Q: What are the two sequences?

A: The target, a DOG1 domain-containing protein from Artemisia annua (possibly just one domain), is: MKTPMPFCEELTVVAGSPFVRDMMIVKFQREVDVLLLDEGELRKKAKEIRNRVAERDMLLGELEHLAVFDSASQSICELSKLQTQDLTEVASILVNVMKKQTRASELLGVIENLKKLPY

The starting design, a 65-residue minibinder, is: VRRSKRSKWRELLKILEEFLDTLDLFRDRLKSSGSGDSSDVLGPLPKNLDRAALKLFKSIKKWNE

Structure prediction before any mutation:
């Protein structure tokens, strides 16, 4: 992420005019909108995987009742690997959601400061 | 062993759901900042989000042992 210059001096120089300032606000707001849409899609994917994990946990519970059968032991091993993979993926997705929310928060702060520039 | 693994998965899933709930609250605050109430948007992350992220990180670290 490109670190913004100090707000008062360099934003004034870069904006130069109310038109340029307004164009920067529109651009940053569009980026915020995309970040929040991306975050929403990631949350939806995470919910789908969580549902799959919950359903698989129920199946694993049933298979544990059948654990005296050798074929159940192999299925438990395979399903356990999928549980680990899916939980790891959900964690990764939610970290990405956090990153997108944090970036959106930063950009909203920049937009607020641009709106306060004296002209 | 099997019961222990399923208990660990359920615990991790619960932590993930709590983290997601905290992310939902933060997202709602971001949306309401567009209405002019923005002090939470300009400040540091809420303590609840930080706490949930720490729980998630600890659980992933245990999981990857």
């Amino acid at each position: 992420m490109k670190t913004p210059m100090p707000f008062c001096e360099e934003l004034t120089v870069v904006a130069g005019s109310p038109f340029v300032r307004d164009m920067m606000i529109v651009k940053f707001q569009r980026e915020v909108d995309v970040l929040l849409l991306d975050e929403g899609e990631l949350r939806k994917k995470a919910k789908e995987i969580r549902n799959r994990v919950a359903e698989r946990d129920m199946l694993l519970g049933e298979l544990e009742h059948l654990a005296v059968f050798d074929s159940a032991s192999q299925s438990i091993c395979e399903l356990s690997k999928l549980q680990t993979q899916d939980l790891t993926e959900v964690a990764s997705i939610l970290v990405n959601v956090m990153k997108k929310q944090t970036r959106a928060s930063e950009l909203l702060g920049v937009i607020e400061n641009l709106k306060k520039l004296p002209y | 062993v099997r019961r222990s693994k399923r208990s660990k998965w359920r615990e991790l899933l619960k932590i993930l759901e709590e983290f997601l709930d905290t992310l939902d609250l933060f997202r709602d605050r971001l949306k309401s900042s567009g209405s002019g109430d923005s002090s939470d948007v300009l400040g540091p992350l809420p303590k609840n989000l930080d706490r949930a992220a720490l729980k998630l990180f600890k659980s992933i670290k245990k999981w990857n042992e």

Q: Where does the binder sit?

A: It lies along the target's helices, with its first helix making most of the contacts and its second adding others. The target offers a hydrophobic strip, including L87, V90, L94 and M98, bordered by charged R43, K47, R50 and D57 and polar Q101 and S105. All structures and affinity changes here are computed, with no measurement to confirm them.

Q: What does R10->T/L45->P do? The binder's R10, in the first helix, forms a salt bridge with target D57, while L45, in the second, grazes target T102.

A: Predicted affinity is lower, so the starting design stays. No reliable pose emerges, which leaves the new contacts unknown. Losing the charge or putting proline in a helix could each be responsible.

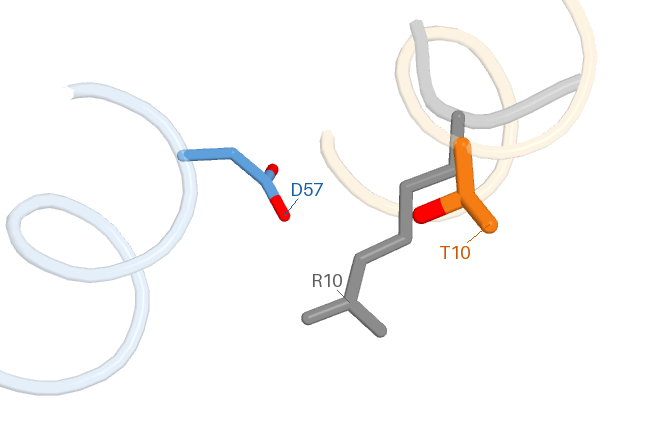
R10->T near target D57, with the old side chain gray, the new one orange and target residues blue. Here and below, any dashes link polar atoms that lie close in one sampled model; some don't hold up in repeat predictions, and the text doesn't count them.

Q: What about W9->F/S38->L? First-helix W9 rests against target L60, S80, Q83 and L87, and second-helix S38 skims target E112.

A: This mutant has higher predicted affinity and becomes the best design so far. F9 keeps target Q83 and L87 and shifts toward V53 and D57, while L38 meets target L108 and E112. A better-fitting ring or the added hydrophobic contact may help, but the two are not separated.

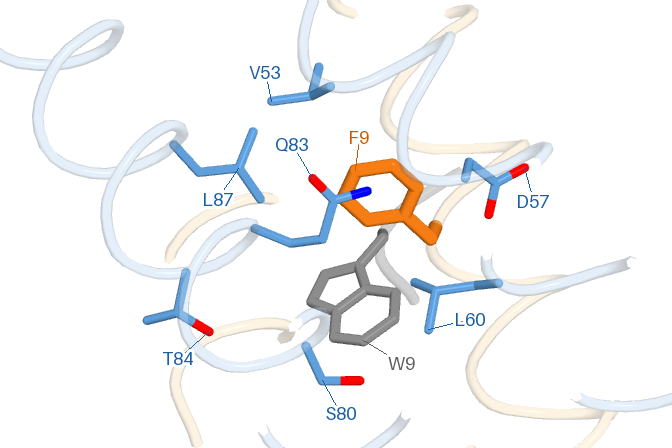
W9->F among target V53, D57, L60, S80, Q83, T84 and L87.

Q: With those carried forward, how does L12->K/S33->T fare? First-helix L12 touches target L87, and loop residue S33 brushes target L108.

A: Predicted affinity is about the same, and neither mutation is kept. Neither new residue holds a steady contact. The binder's L16 picks up target L87, possibly compensating.

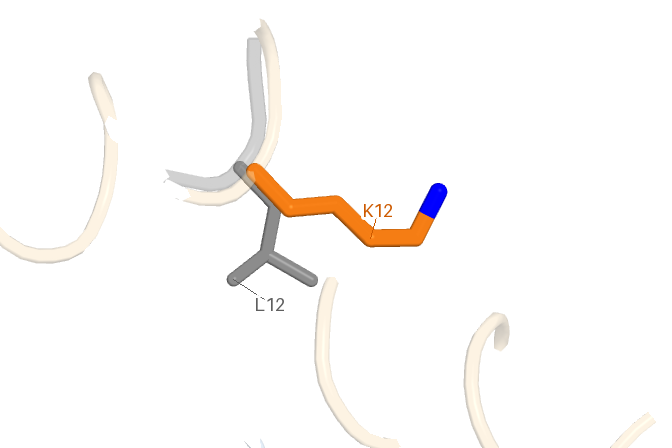
L12->K, with the old binder overlaid on the new pose and no target residue near enough to draw.

Q: And L30->G? This first-helix leucine nestles among target L36, Q101, A104, S105 and L108.

A: The prediction is for lower affinity. Glycine makes no lasting contact, and backbone hydrogen bonds from binder L23 to target Q101 and binder V41 to target S105 disappear. The leucine probably steadies this end of the interface, and glycine may also loosen the helix.

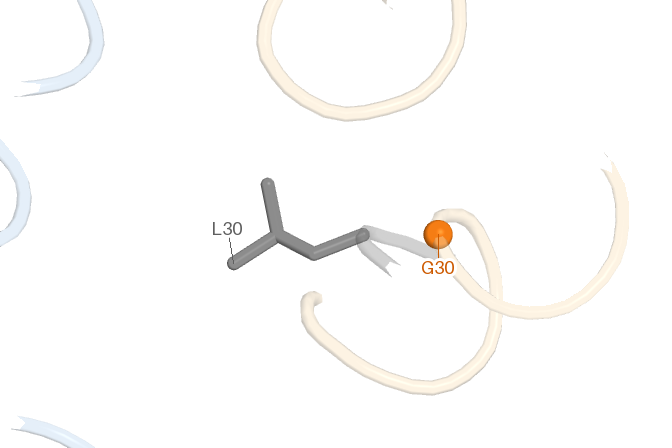
L30->G, with the old binder overlaid on the new pose and no target residue within drawing range.

Q: What happens with F9->V/L13->V/L23->R, all in the first helix? F9 contacts target V53, D57, Q83 and L87; L13 contacts target A54; and L23 meets target V97, with a backbone hydrogen bond to Q101.

A: Predicted affinity falls, and the binder adopts a different pose. V9 sits against target L87 and T88, V13 against R50, L87, V90 and A91, and R23 hydrogen-bonds to Q101. Shrinking two hydrophobic side chains while adding a charge may undo the original fit.

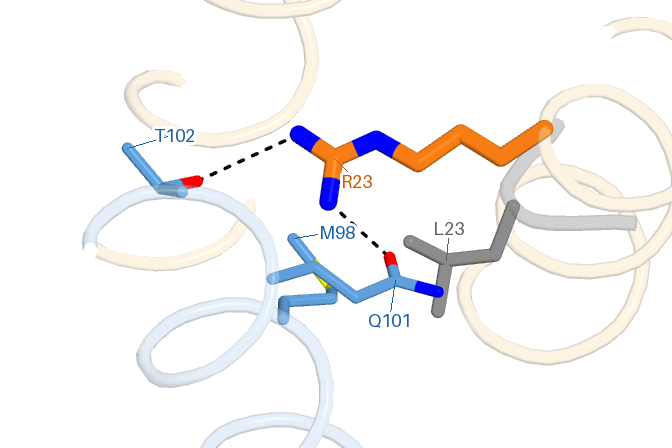
L23->R by target M98, Q101 and T102, with the old binder overlaid on the new pose.

Q: What of L49->Q, where the second-helix leucine lies against target M98?

A: Predicted affinity is higher, making this the best design so far. Q49 retains M98 and adds a hydrogen bond to target Q101, while binder L16, L20 and L23 gain contact with target L94. Glutamine seems suited to this border between hydrophobic and polar surface.

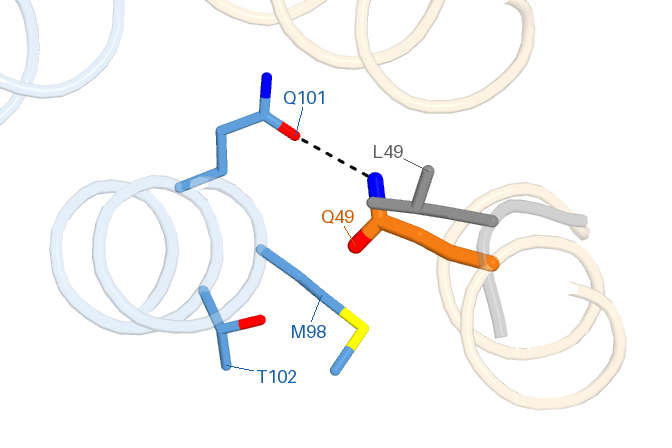
L49->Q beside target M98, Q101 and T102.

Q: Building on that, what does L13->S/L16->Q give? In the first helix, L13 touches target V53, and L16 touches target V90 and L94.

A: It gives far lower predicted affinity. S13 hydrogen-bonds to target R50, and Q16 to the backbone of target L87 while remaining against V90 and L94. These bonds probably cannot repay the cost of burying polar groups on a hydrophobic surface.

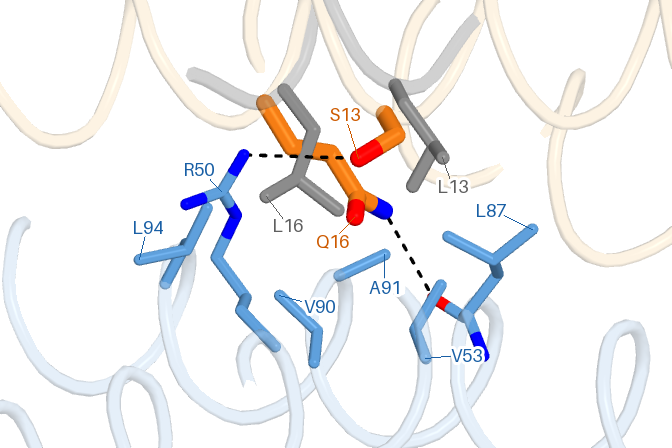
L13->S/L16->Q among target R50, V53, L87, V90, A91 and L94.

Q: How about L23->Q/P46->E/A52->L? L23 contacts target L94, V97, M98 and Q101, with its backbone bonded to Q101. Second-helix P46 and A52 have no steady partners.

A: Predicted affinity rises, and all three join the best design so far. Q23 keeps target V97 and Q101, including the backbone bond, and adds a hydrogen bond to the backbone of L94. E46 only brushes target T102 and S105, and L52 has no stable contact. The new bond may help, as may replacing a helix proline, but no mutation can take sole credit.

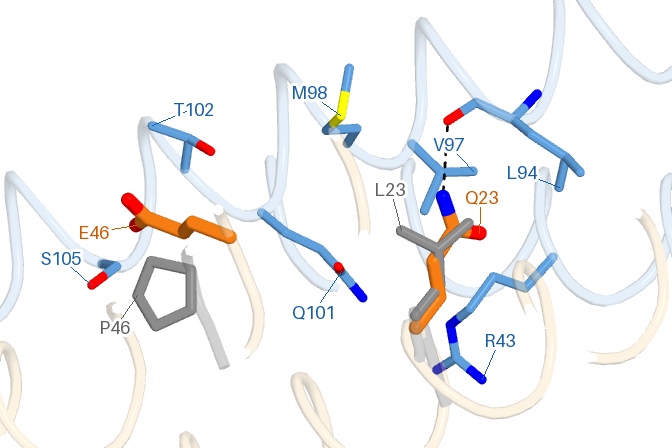
L23->Q/P46->E near target R43, L94, V97, M98, Q101, T102 and S105.

Q: From there, what does E18->Q/R27->G/W63->V do? In the first helix, E18 has no steady partner, while R27 touches target L36, E39 and R43, pairing with E39's charge. Second-helix W63 covers target Q83, T84 and L87 and hydrogen-bonds to T84.

A: Predicted affinity hardly changes, so these are not adopted. Q18 remains free, G27 scarcely reaches the target, and V63 keeps only target T84. Removing repulsion between binder R27 and target R43 might offset the lost salt bridge, but the contacts do not fully explain this tolerance.

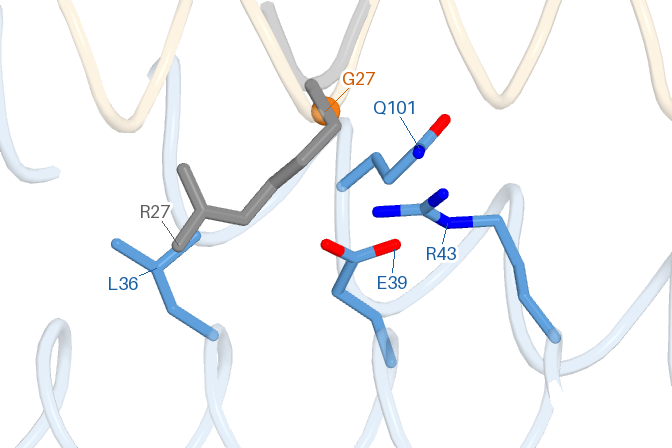
R27->G near target L36, E39, R43 and Q101.

Q: And F19->M/L20->E in the first helix? Both residues touch target L94, and L20 also lies along target K47 and R50.

A: Affinity is predicted to be lower. M19 keeps L94, whereas E20 loses it and forms a salt bridge with R50. Hydrophobic coverage may matter more here than a charge pair, though the lost ring could also contribute.

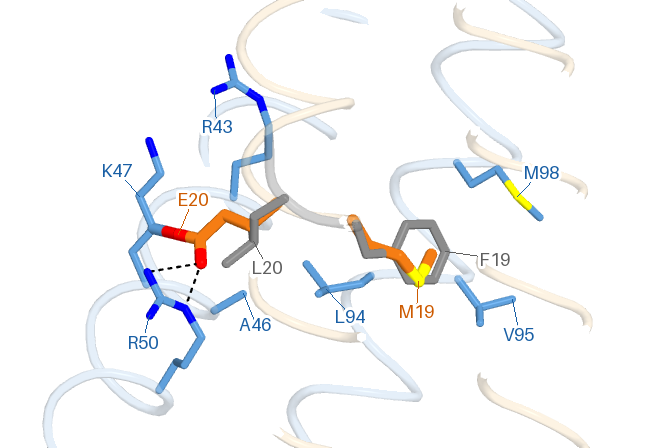
F19->M/L20->E among target R43, A46, K47, R50, L94, V95 and M98.

Q: What about Q23->A/L30->Y/L42->V? Q23 has its hydrogen bonds to target L94 and Q101, L30 now rests on target S105, and second-helix L42 grazes S105.

A: Predicted affinity drops steeply. A23 touches only target R43, and V42 has no steady contact. Y30 reaches target L36 and L108 and hydrogen-bonds to S105. Losing Q23's bonds is a plausible cause, although the tyrosine's bulk could also disturb the fit.

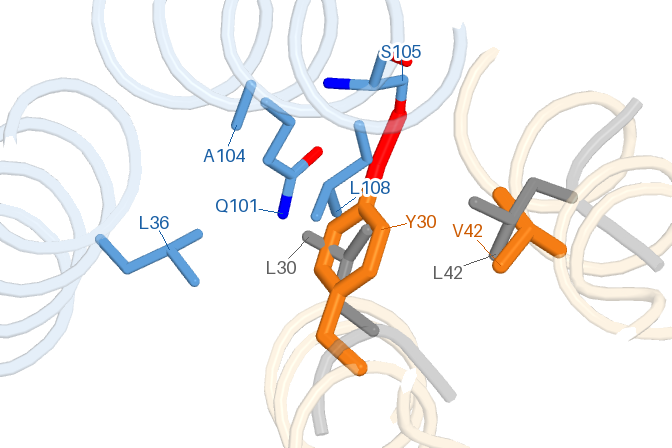
L30->Y/L42->V near target L36, Q101, A104, S105 and L108.

Q: How does L20->Y/L38->V compare? L20 spans target K47, R50 and L94, while L38 now only skims target L108.

A: Its predicted affinity is lower. Y20 lies against target R43 and K47, with a backbone hydrogen bond to R43, and V38 grazes target S105. Like glutamate, tyrosine at 20 gives up target L94, and binder L16 loses it too, suggesting that leucine fits this spot better.

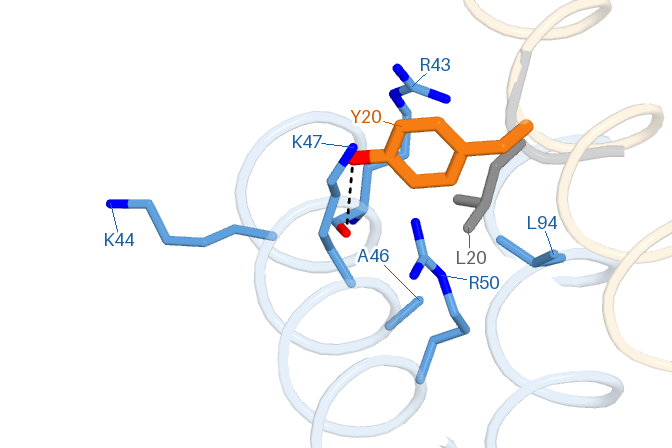
L20->Y among target R43, K44, A46, K47, R50 and L94.

Q: What does Q49->W do, given that Q49 touches target M98 and hydrogen-bonds to target Q101?

A: This mutation alone makes predicted affinity much lower. W49 touches both residues but loses the hydrogen bond. Binder L13 also loses target R50, and binder L16 loses target L94, so the large ring may displace the first helix.

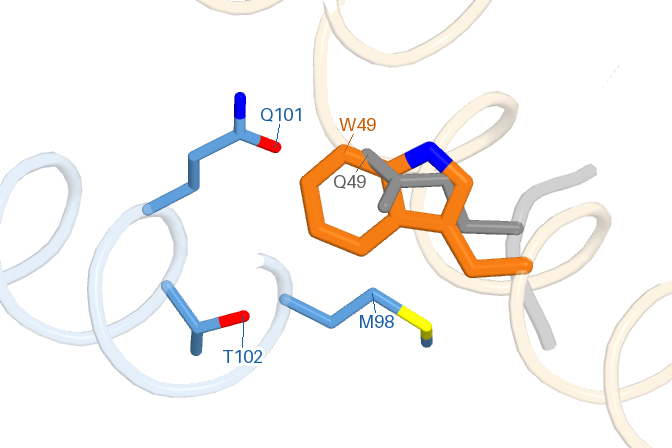
Q49->W beside target M98, Q101 and T102.

Q: And R6->H/L12->F/F26->M, along the first helix? R6 forms a salt bridge with target D57, L12 meets target L87, and F26 meets target Q101 and S105.

A: A large fall in affinity is predicted. H6 hydrogen-bonds to D57 and touches target L60 and E64, F12 keeps L87, and M26 keeps only Q101. Binder F9 loses target V53, A54 and D57. Giving up arginine's charge may contribute, alongside the altered packing.

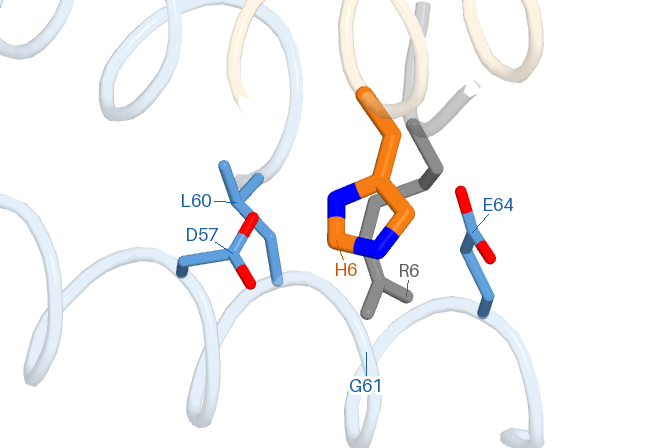
R6->H near target D57, L60, G61 and E64.

Q: What about R2->L/E17->L/Q49->K? In the first helix, R2 lies against target E64 and E17 against target R50. Q49 has its contacts with target M98 and Q101.

A: Predicted affinity is far lower. L2 touches target E64 and I76, and L17 stays on R50. K49 still hydrogen-bonds to Q101 but loses M98, so that bond alone may not suffice. Removing the positive charge beside E64 could also hurt.

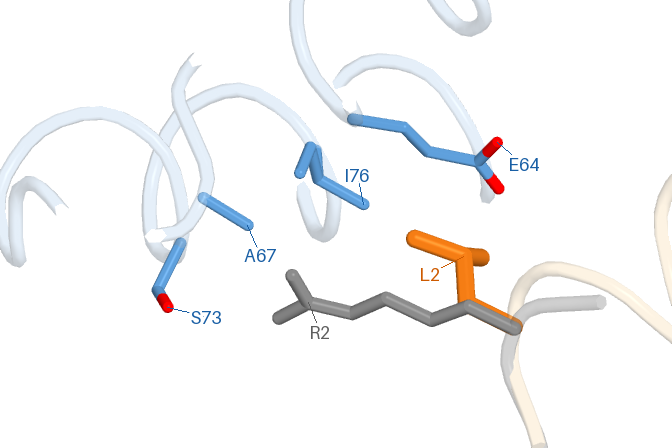
R2->L near target E64, A67, S73 and I76.

Q: How does R27->K/D50->I/F57->V fare? R27 pairs with target E39, near L36 and R43. In the binder's second helix, D50 brushes target M98, and F57 covers target A91 and V95.

A: It has lower predicted affinity. K27 preserves the salt bridge, I50 settles against M98, and V57 keeps A91 but loses V95. Since an earlier mutant tolerates glycine at 27, the second-helix mutations seem likelier causes.

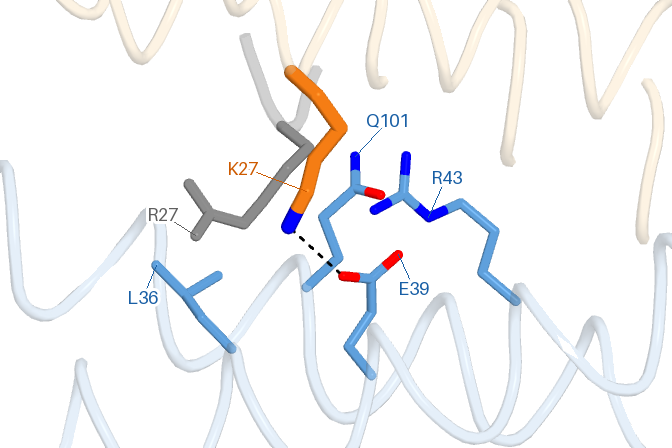
R27->K near target L36, E39, R43 and Q101.

Q: What does R6->Y do alone, replacing the arginine paired with target D57?

A: Predicted affinity goes down. Y6 leaves D57 for target E64 and I76. Binder R10 forms a salt bridge with D57 instead, but apparently cannot compensate, which points to a preference for arginine at 6.

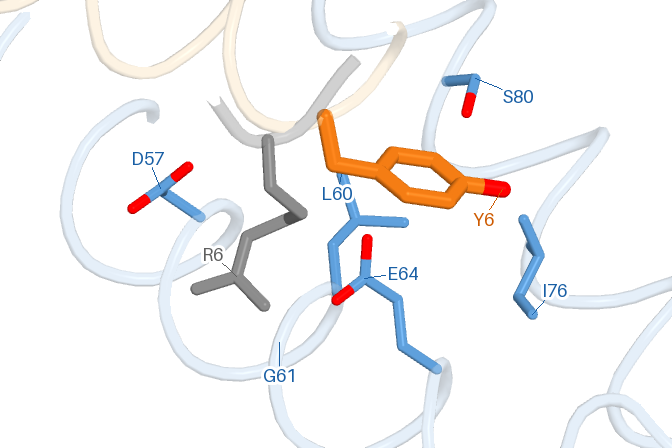
R6->Y among target D57, L60, G61, E64, I76 and S80.

Q: And R6->H/Q23->N? R6 has that salt bridge, while Q23 touches target V97 and hydrogen-bonds to target L94 and Q101.

A: Predicted affinity is much lower. H6 hydrogen-bonds to target D57 and E64 without a salt bridge. N23 bonds to target R43 and Q101 but loses L94 and V97. Asparagine may be too short to stand in for glutamine, though both mutations could contribute.

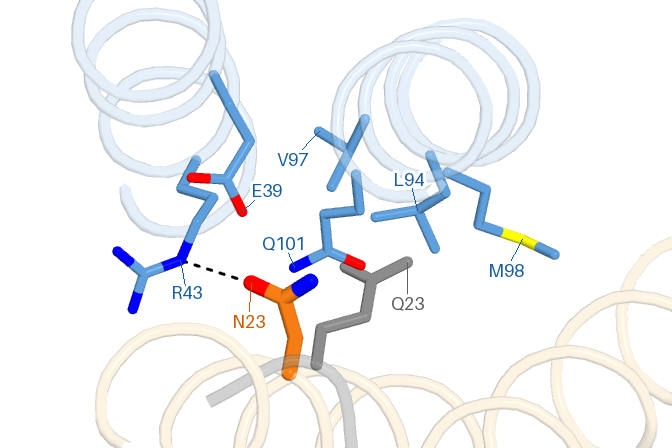
Q23->N among target E39, R43, L94, V97, M98 and Q101.

Q: What happens with E17->S, where the glutamate lies against target R50?

A: Predicted affinity is essentially unchanged, and the mutation is not kept. S17 only grazes R50, suggesting that the glutamate's contact adds little.

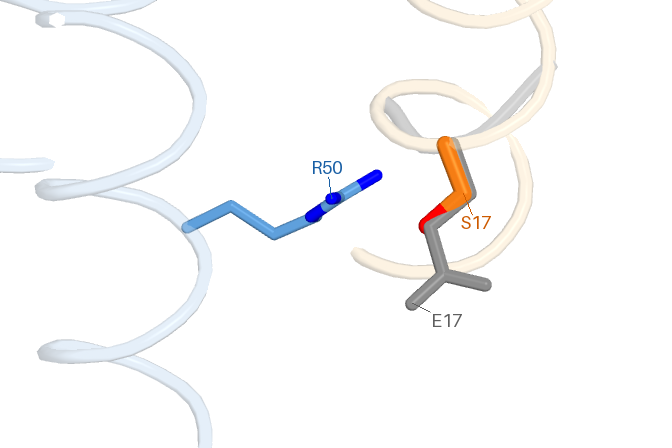
E17->S beside target R50.

Q: Which design is best overall?

A: The one carrying W9->F/L23->Q/S38->L/P46->E/L49->Q/A52->L has far higher predicted affinity than the start and a confidently modelled interface. Its sequence is: VRRSKRSKFRELLKILEEFLDTQDLFRDRLKSSGSGDLSDVLGPLEKNQDRLALKLFKSIKKWNE

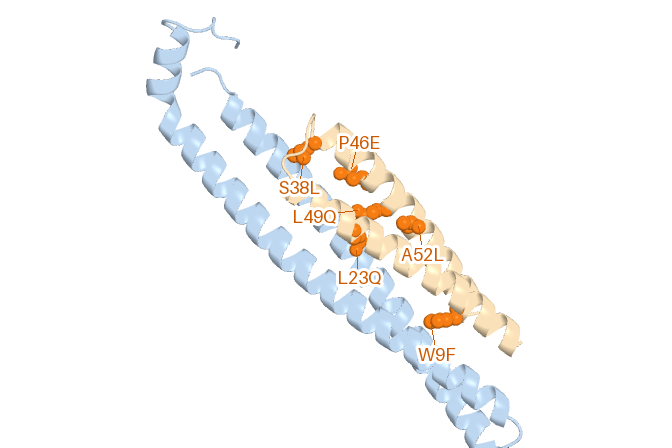
The final complex, with the target pale blue, the binder pale orange and side chains differing from the start as orange spheres.

Q: What does this target want from a binder?

A: The predictions favor a hydrophobic center with well-placed polar edges. Binder F9, L13, L16, F19, L20 and F57 cover the surface around target V53, V90, L94 and V95 and the stem of R50, though their mutations all come in combinations. Single mutations give clearer support for arginine at binder 6, facing target D57; leucine over glycine at 30, near target S105; and glutamine at 49, bridging target M98 and Q101. Glutamine also appears to suit 23, reaching target L94's backbone and Q101. Binder positions 17, 18, 27 and 63 seem more forgiving.

The predictions argue against polar replacements in the hydrophobic center, a bulky ring at 49, shorter side chains at 23 and giving up the charge at 6, even when the replacement makes new hydrogen bonds.